# Side-chain changes in a minibinder against MraZ

The target is the transcriptional regulator MraZ from Verrucomicrobiota.

Target sequence: MSIFRHFRFGPLDRQLDTKGRISLPVDWRPPAEESFYLVKVKVFGVPGLRALTQGAFAKKLEDIEGLPDSTPRLRDQAKNMLFGATVEGNVSAQGKLTIPKALAEAHGMSLPGTVTLIGRGDSFEIFTPENATTLETAEAREREENSMINDVLNLS

Starting binder sequence: SKRPRQRLVYRFRSSETDDIVNLEFYIEPDGDLFAPPPSMRPFMTDEEREFYDRALAEAERLAR

Co-folded model of the target and the binder:
Amino acid sequence: MSIFRHFRFGPLDRQLDTKGRISLPVDWRPPAEESFYLVKVKVFGVPGLRALTQGAFAKKLEDIEGLPDSTPRLRDQAKNMLFGATVEGNVSAQGKLTIPKALAEAHGMSLPGTVTLIGRGDSFEIFTPENATTLETAEAREREENSMINDVLNLS
Amino acid sequence: SKRPRQRLVYRFRSSETDDIVNLEFYIEPDGDLFAPPPSMRPFMTDEEREFYDRALAEAERLAR
């Protein structure tokens, strides 16, 4: 890893096996003996799973605690929604993440089947290939409609 | 146990926040249990942790 250290990058296709396991890239695995926090998410309205390390999850809670003091119920509601969307994702010594089969199937994932992993730096997301394509299209449209993003990245 | 896959949702109304807390568990046909991470407990109130521990114990009983 260069200046980003162990940040997760790029989309990658992986096989989800009949037992709900996905082989993770070495650089994407959690700190030793740590499980992921698997969070149900929608990104641009596209349903998926987000895998957070314990440190990334703690940062999310810190962000929630930093919400304005005038809205304490908002902070509690956001925290409770995050807790309710989260299940443990164990990672084996061989680097395989296990997803509950019912959770995978609720997201349209075939067992066995292909899933697309999308690196987000200190976390990554898991989508069906179809949903990953939908997400990519939505992200591209957002970039075209947001002149500030285009100016900063100099994409054409 | 060769049971159907189960998604269990345990709900309670927190007396401290007056909001509904949901905890979701998954039991696989072979009895594997997927729970909200135990490492979440330090971020919970005492009331929430008590509920978490009761929900986990019930989910574990059902997974046997």

Every structure and binding effect described here is a computed prediction, not a measurement.

## The binder's loops and second strand

Q: What does R5P, in a loop near the binder's N-terminus, do to the starting design?

A: Predicted binding is improved, and R5P enters the parent sequence, the best design so far, on which each step builds. R5 lies against target K101 and A102 and forms a salt bridge with target E105, whereas proline keeps only K101. Among other shifts, binder N22 gains a backbone hydrogen bond with target G84, and binder P29 meets K101, while a few packing contacts disappear. Proline may stiffen the loop and remove a positive charge beside the target lysine.

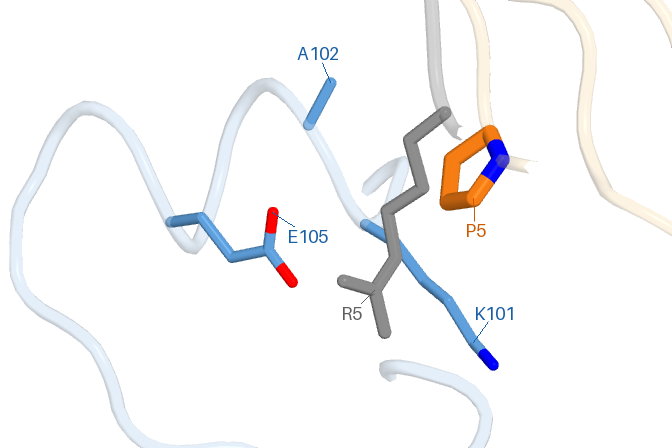
R5P beside target K101, A102 and E105, with the old side chain in gray, the new one in orange and target residues in blue. Throughout, dashed lines are the polar contacts of just the one model drawn; only those that persist from model to model count as bonds in the text.

Q: How does P36Q, in the loop after the third strand, compare?

A: It ranks far lower. P36 only grazes target F83, T86 and V87, yet with glutamine the binder has no reliable placement. The proline may shape the loop so that binder A35 and P37 can reach the target.

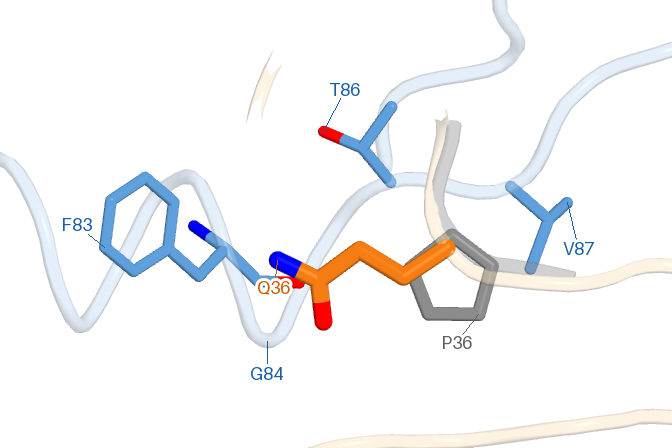
P36Q overlaid on the parent's pose, near target F83, G84, T86 and V87.

Q: What follows when D19N removes a charge from the second strand?

A: Predicted binding is about unchanged, and the parent sequence keeps D19. The aspartate's hydrogen bond to target N80 gives way to faint contact with target D76, Q77 and N80, suggesting that this bond contributes little.

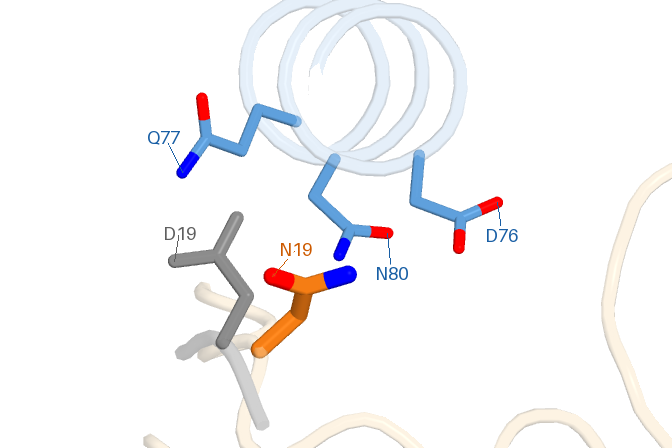
D19N with target D76, Q77 and N80.

Q: Where does N22V/P37Y rank?

A: Far below the parent sequence, with no dependable bound arrangement. Binder N22 pairs its backbone with target G84, and binder P37 rests on target Y37, T86 and V87. A tyrosine may be too bulky for the proline's place, though the two changes cannot be separated.

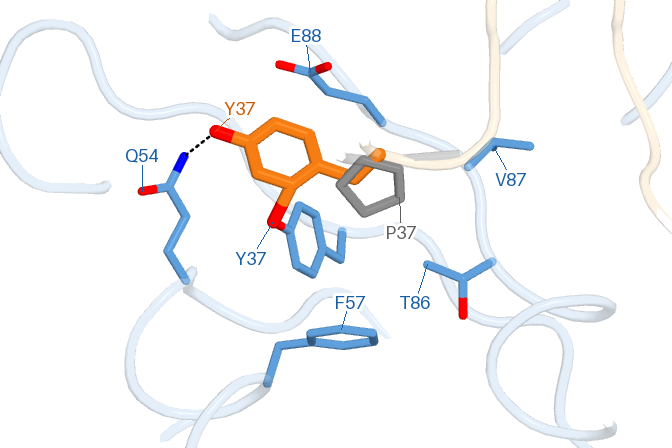
Binder P37Y among target Y37, Q54, F57, T86, V87 and E88.

Q: What is the effect of E28F/P36T?

A: Predicted binding is greatly reduced, and the binder's position becomes uncertain. E28 lies along target P100 and K101 and hydrogen-bonds to the K101 backbone, which a phenylalanine side chain cannot do. Replacing the lightly contacting P36 may also loosen its loop, so either change could be responsible.

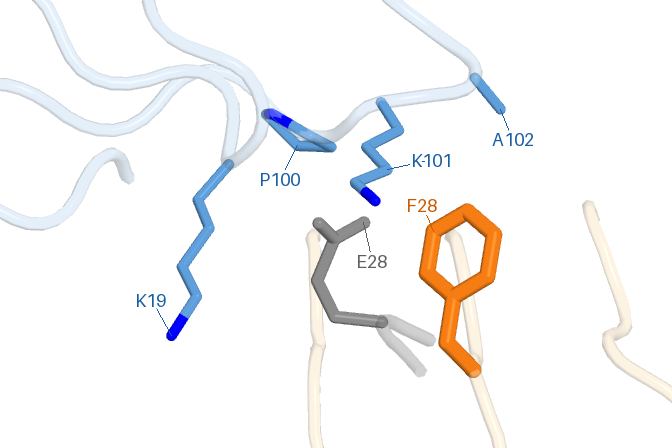
E28F superimposed on the parent's pose, with target K19, P100, K101 and A102.

Q: How do the loop changes T17H/P37N fare?

A: The variant ranks far lower. H17 touches target D76 as threonine does. Binder N37 hydrogen-bonds to target Y37 and contacts Y37 and F57, but gives up proline's packing against target T86 and V87. Binder S39 also loses its bond to target Y37, and binder F43 its contact with target E62. Poorer seating on the target strand is a plausible cause, although T17H may contribute.

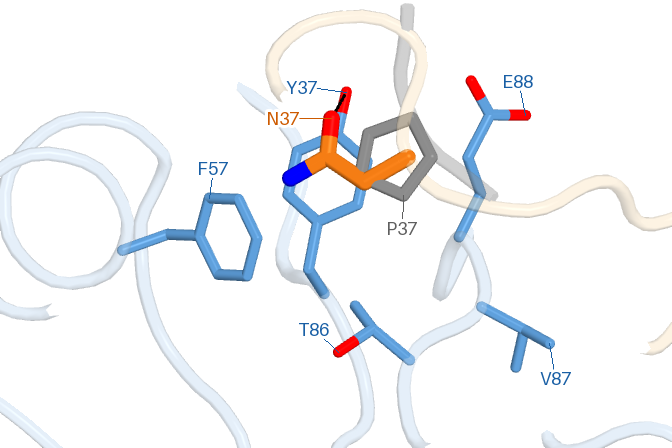
Binder P37N near target Y37, F57, T86, V87 and E88.

Q: What happens with D18G, in the second strand?

A: The ranking stays about level, and the change is not kept. D18 only brushes target R73, and glycine makes no lasting contact, so this side chain appears dispensable.

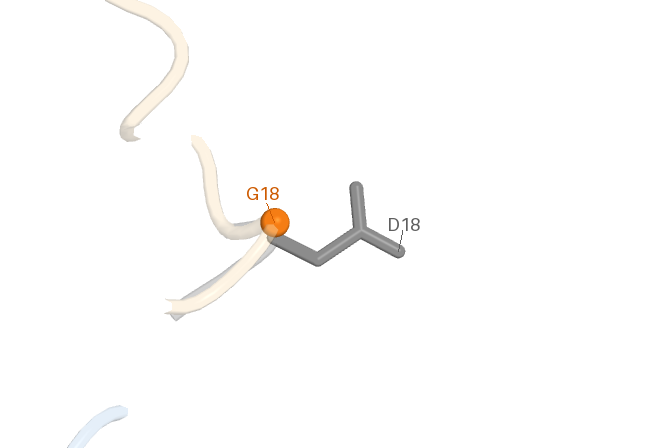
D18G, with no target residue near enough to be drawn.

## The strands and the loop that follows them

Q: How does V21I/E24R/M44Q affect the design?

A: Predicted binding drops sharply, leaving no well-defined complex. In the parent sequence, V21 skims target N80, E24 forms a salt bridge with target K40, and M44 leans on target F83. Arginine would put like charges together and glutamine would make a nonpolar contact more polar, but no single change is isolated.

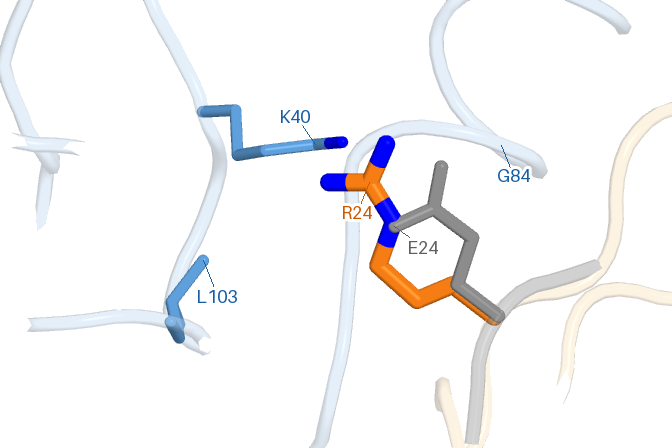
E24R placed on the parent's pose, near target K40, G84 and L103.

Q: What comes of I20R/E24P/E28Q, all in the second strand?

A: This step ranks far lower, and the binder cannot be placed with confidence. I20 has only marginal contact with target N80, whereas E24 pairs with target K40 and E28 bonds to the target K101 backbone. Both acidic charges go, and proline, lacking a backbone NH, may also disrupt the strand.

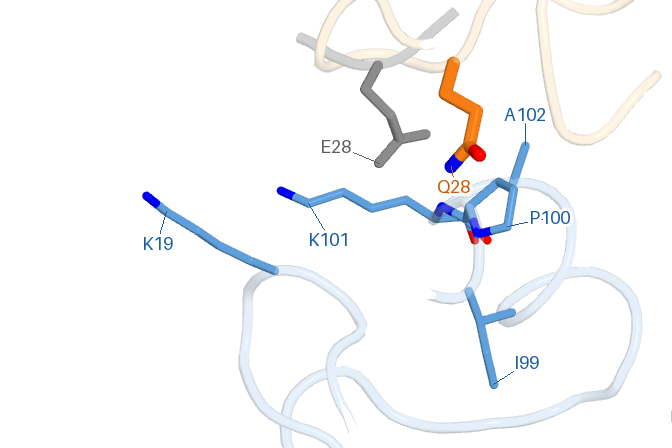
E28Q overlaid on the parent's pose, beside target K19, I99, P100, K101 and A102.

Q: Where does D18S/P36K stand against the parent sequence?

A: Much lower, with no settled binding mode. D18 has little contact with target R73, and P36 little with target F83, T86 and V87. Since position 18 tolerates glycine and P36Q alone is damaging, losing the proline is the likelier cause.

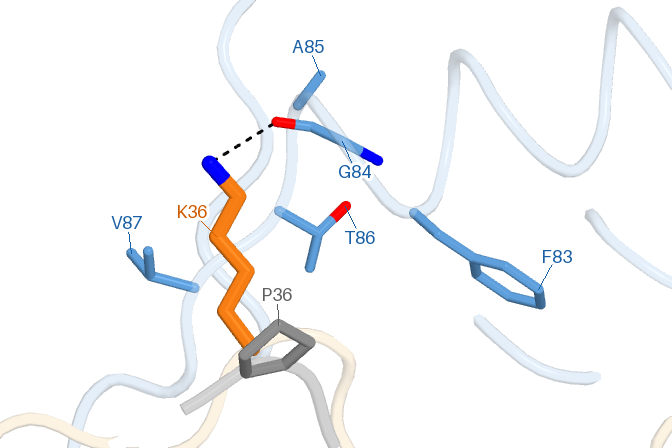
P36K next to target F83, G84, A85, T86 and V87.

Q: What does E28H/F34M do?

A: It strongly reduces predicted binding, and the docking is unreliable. Binder F34, in the third strand, covers target G89, N90, T98 and P100, while E28 engages target P100 and K101. Flexible methionine may replace the flat ring poorly, and histidine may miss the bond to the K101 backbone.

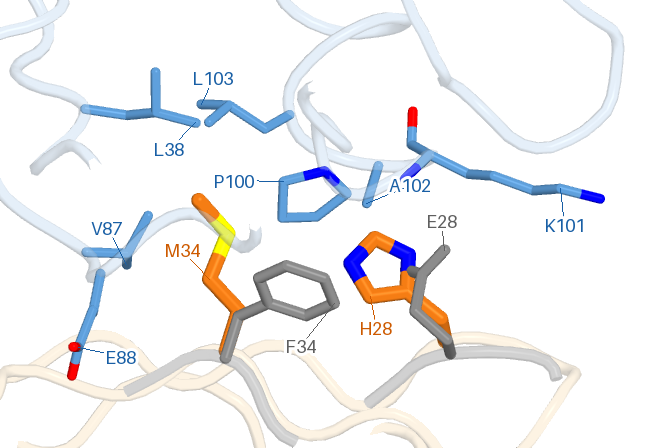
F34M and E28H on the parent's pose, with target residues including V87, E88, P100 and K101.

Q: How does E24L/A35M rank?

A: Lower than the parent sequence. L24 trades the salt bridge with target K40 for packing against target V87. M35 retains alanine's backbone hydrogen bond with target E88, which binder P37 now touches too. The added packing seems not to repay the lost charge pair, though methionine could carry its own cost.

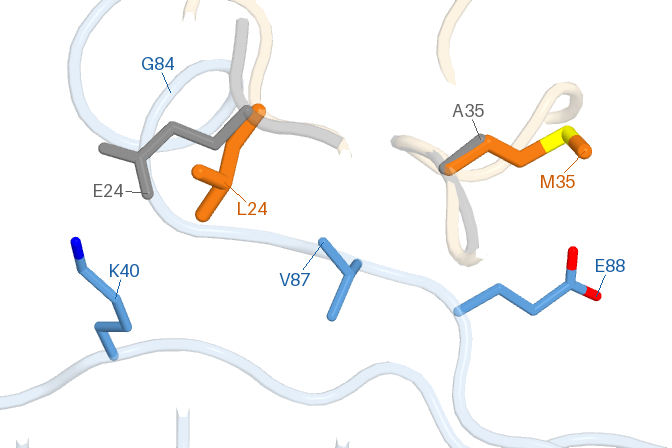
E24L and A35M with target K40, G84, V87 and E88.

Q: What is the result of F34I/P37M, which keeps both positions nonpolar?

A: Predicted binding is much reduced, and no trustworthy pose emerges. The step replaces the aromatic ring against target T98 and P100 and the proline against target Y37, T86 and V87. Shape probably matters beyond hydrophobicity at one or both sites.

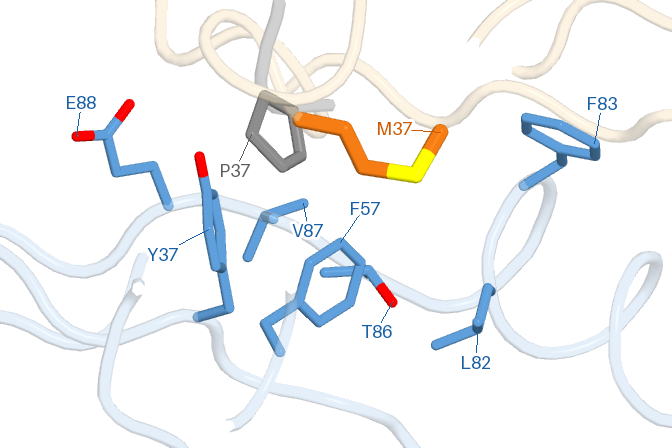
Binder P37M among target residues including Y37, F57, F83, T86 and V87.

## The helices and the ends of the second strand

Q: How does the design respond to E28D/S39L?

A: It ranks higher, and both changes join R5P in the parent sequence. The shorter D28 preserves the contacts with target P100 and K101, including the hydrogen bond. In the first helix, L39 exchanges serine's hydrogen bond to target Y37 for packing against target Y37, F57 and A58. Binder P5 also reaches target A102. Covering the nonpolar patch with leucine may explain the gain, but neither change is tested alone.

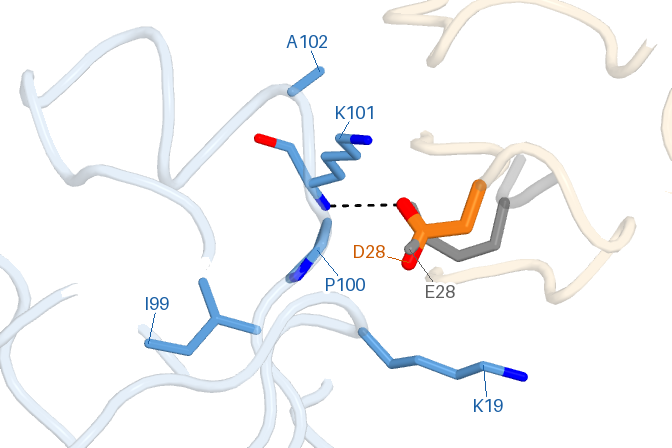
E28D beside target K19, I99, P100, K101 and A102.

Q: What happens with Q6M/D28F/M40F?

A: The variant ranks far lower and lacks a convincing bound position. Q6 hardly reaches target A102, but D28 bonds to the target K101 backbone and M40 fits against target F57 and F83. Phenylalanine may forfeit the bond at position 28, crowd the target's rings at position 40, or both.

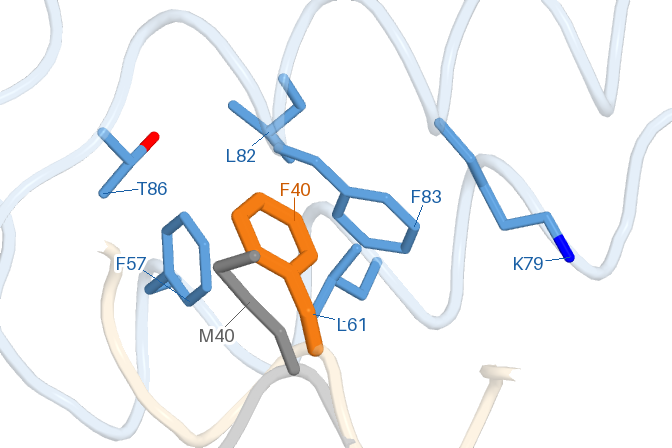
M40F superimposed on the parent's pose, near target F57, L61, K79, L82, F83 and T86.

Q: What is the effect of L39H, in the first helix?

A: Predicted binding is greatly reduced, and the pose becomes doubtful. Leucine sits against target Y37, F57 and A58. Small, polar serine is compatible with a defined complex here, so polarity alone is an unlikely explanation. Histidine's rigid, larger polar ring may simply fit this patch badly.

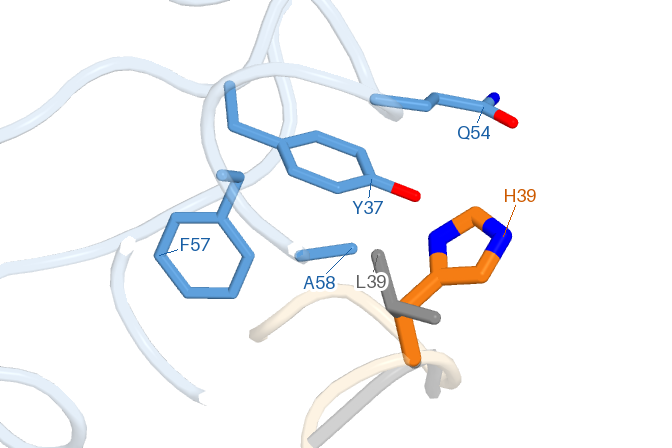
L39H laid over the parent's pose, with target Y37, Q54, F57 and A58.

Q: Where does D19N/P42R/E48Q rank?

A: Above the parent sequence, and all three changes are kept. Position 19 gives up its bond to target N80, instead hydrogen-bonding to target D76 and the R73 backbone and touching Q77. In the second helix, E48 has no stable contact, but Q48 bonds to target D76 and N80. Neither residue at position 42 engages the target steadily. Binder T17 adds a bond to D76, while binder V21 and F43 gain packing on target N80 and A58, respectively. Neutral amides may suit the acidic D76 better than carboxylates do. Because D19N alone makes little difference in an earlier parent, the gain probably needs other changes too.

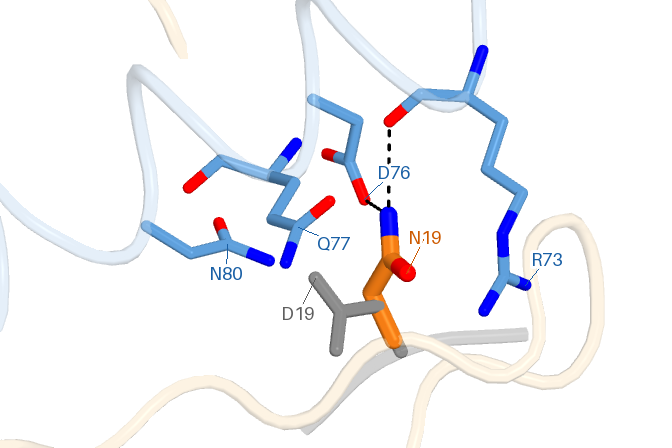
D19N with target R73, D76, Q77 and N80.

## The whole interface

The best design carries R5P/D19N/E28D/S39L/P42R/E48Q. It ranks far higher than the start, and its interface is predicted with confidence.

Final binder sequence: SKRPPQRLVYRFRSSETDNIVNLEFYIDPDGDLFAPPPLMRRFMTDEQREFYDRALAEAERLAR

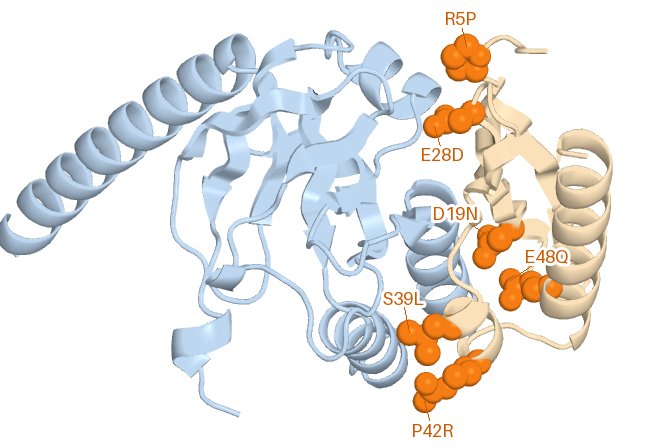
The final complex, with the target in pale blue, the binder in pale orange and side chains that differ from the start as orange spheres.

The predictions favor a binder that pairs its backbone with target G84 and E88 through N22 and A35, with closely fitting nonpolar groups on either side. Aromatic Y26 and F34 flank target P100. Binder P37, L39, M40, F43 and M44 cover the surface around target Y37, F57 and F83, with P36 probably holding the loop in shape. Y26 and F43 are never varied, so their roles rest on modeled contacts alone.

Around this center, the favored design has an acid at position 24 for target K40, aspartate or glutamate at 28 for the target K101 backbone, and proline at 5. Neutral amides at 19 and 48, taken together, appear to suit target D76 and N80.

The predictions argue most directly against replacing P36 or putting histidine at 39. Variants that replace F34, P37 or M40, or remove the acid at 24 or 28, also rank lower, although that evidence comes only from combined changes.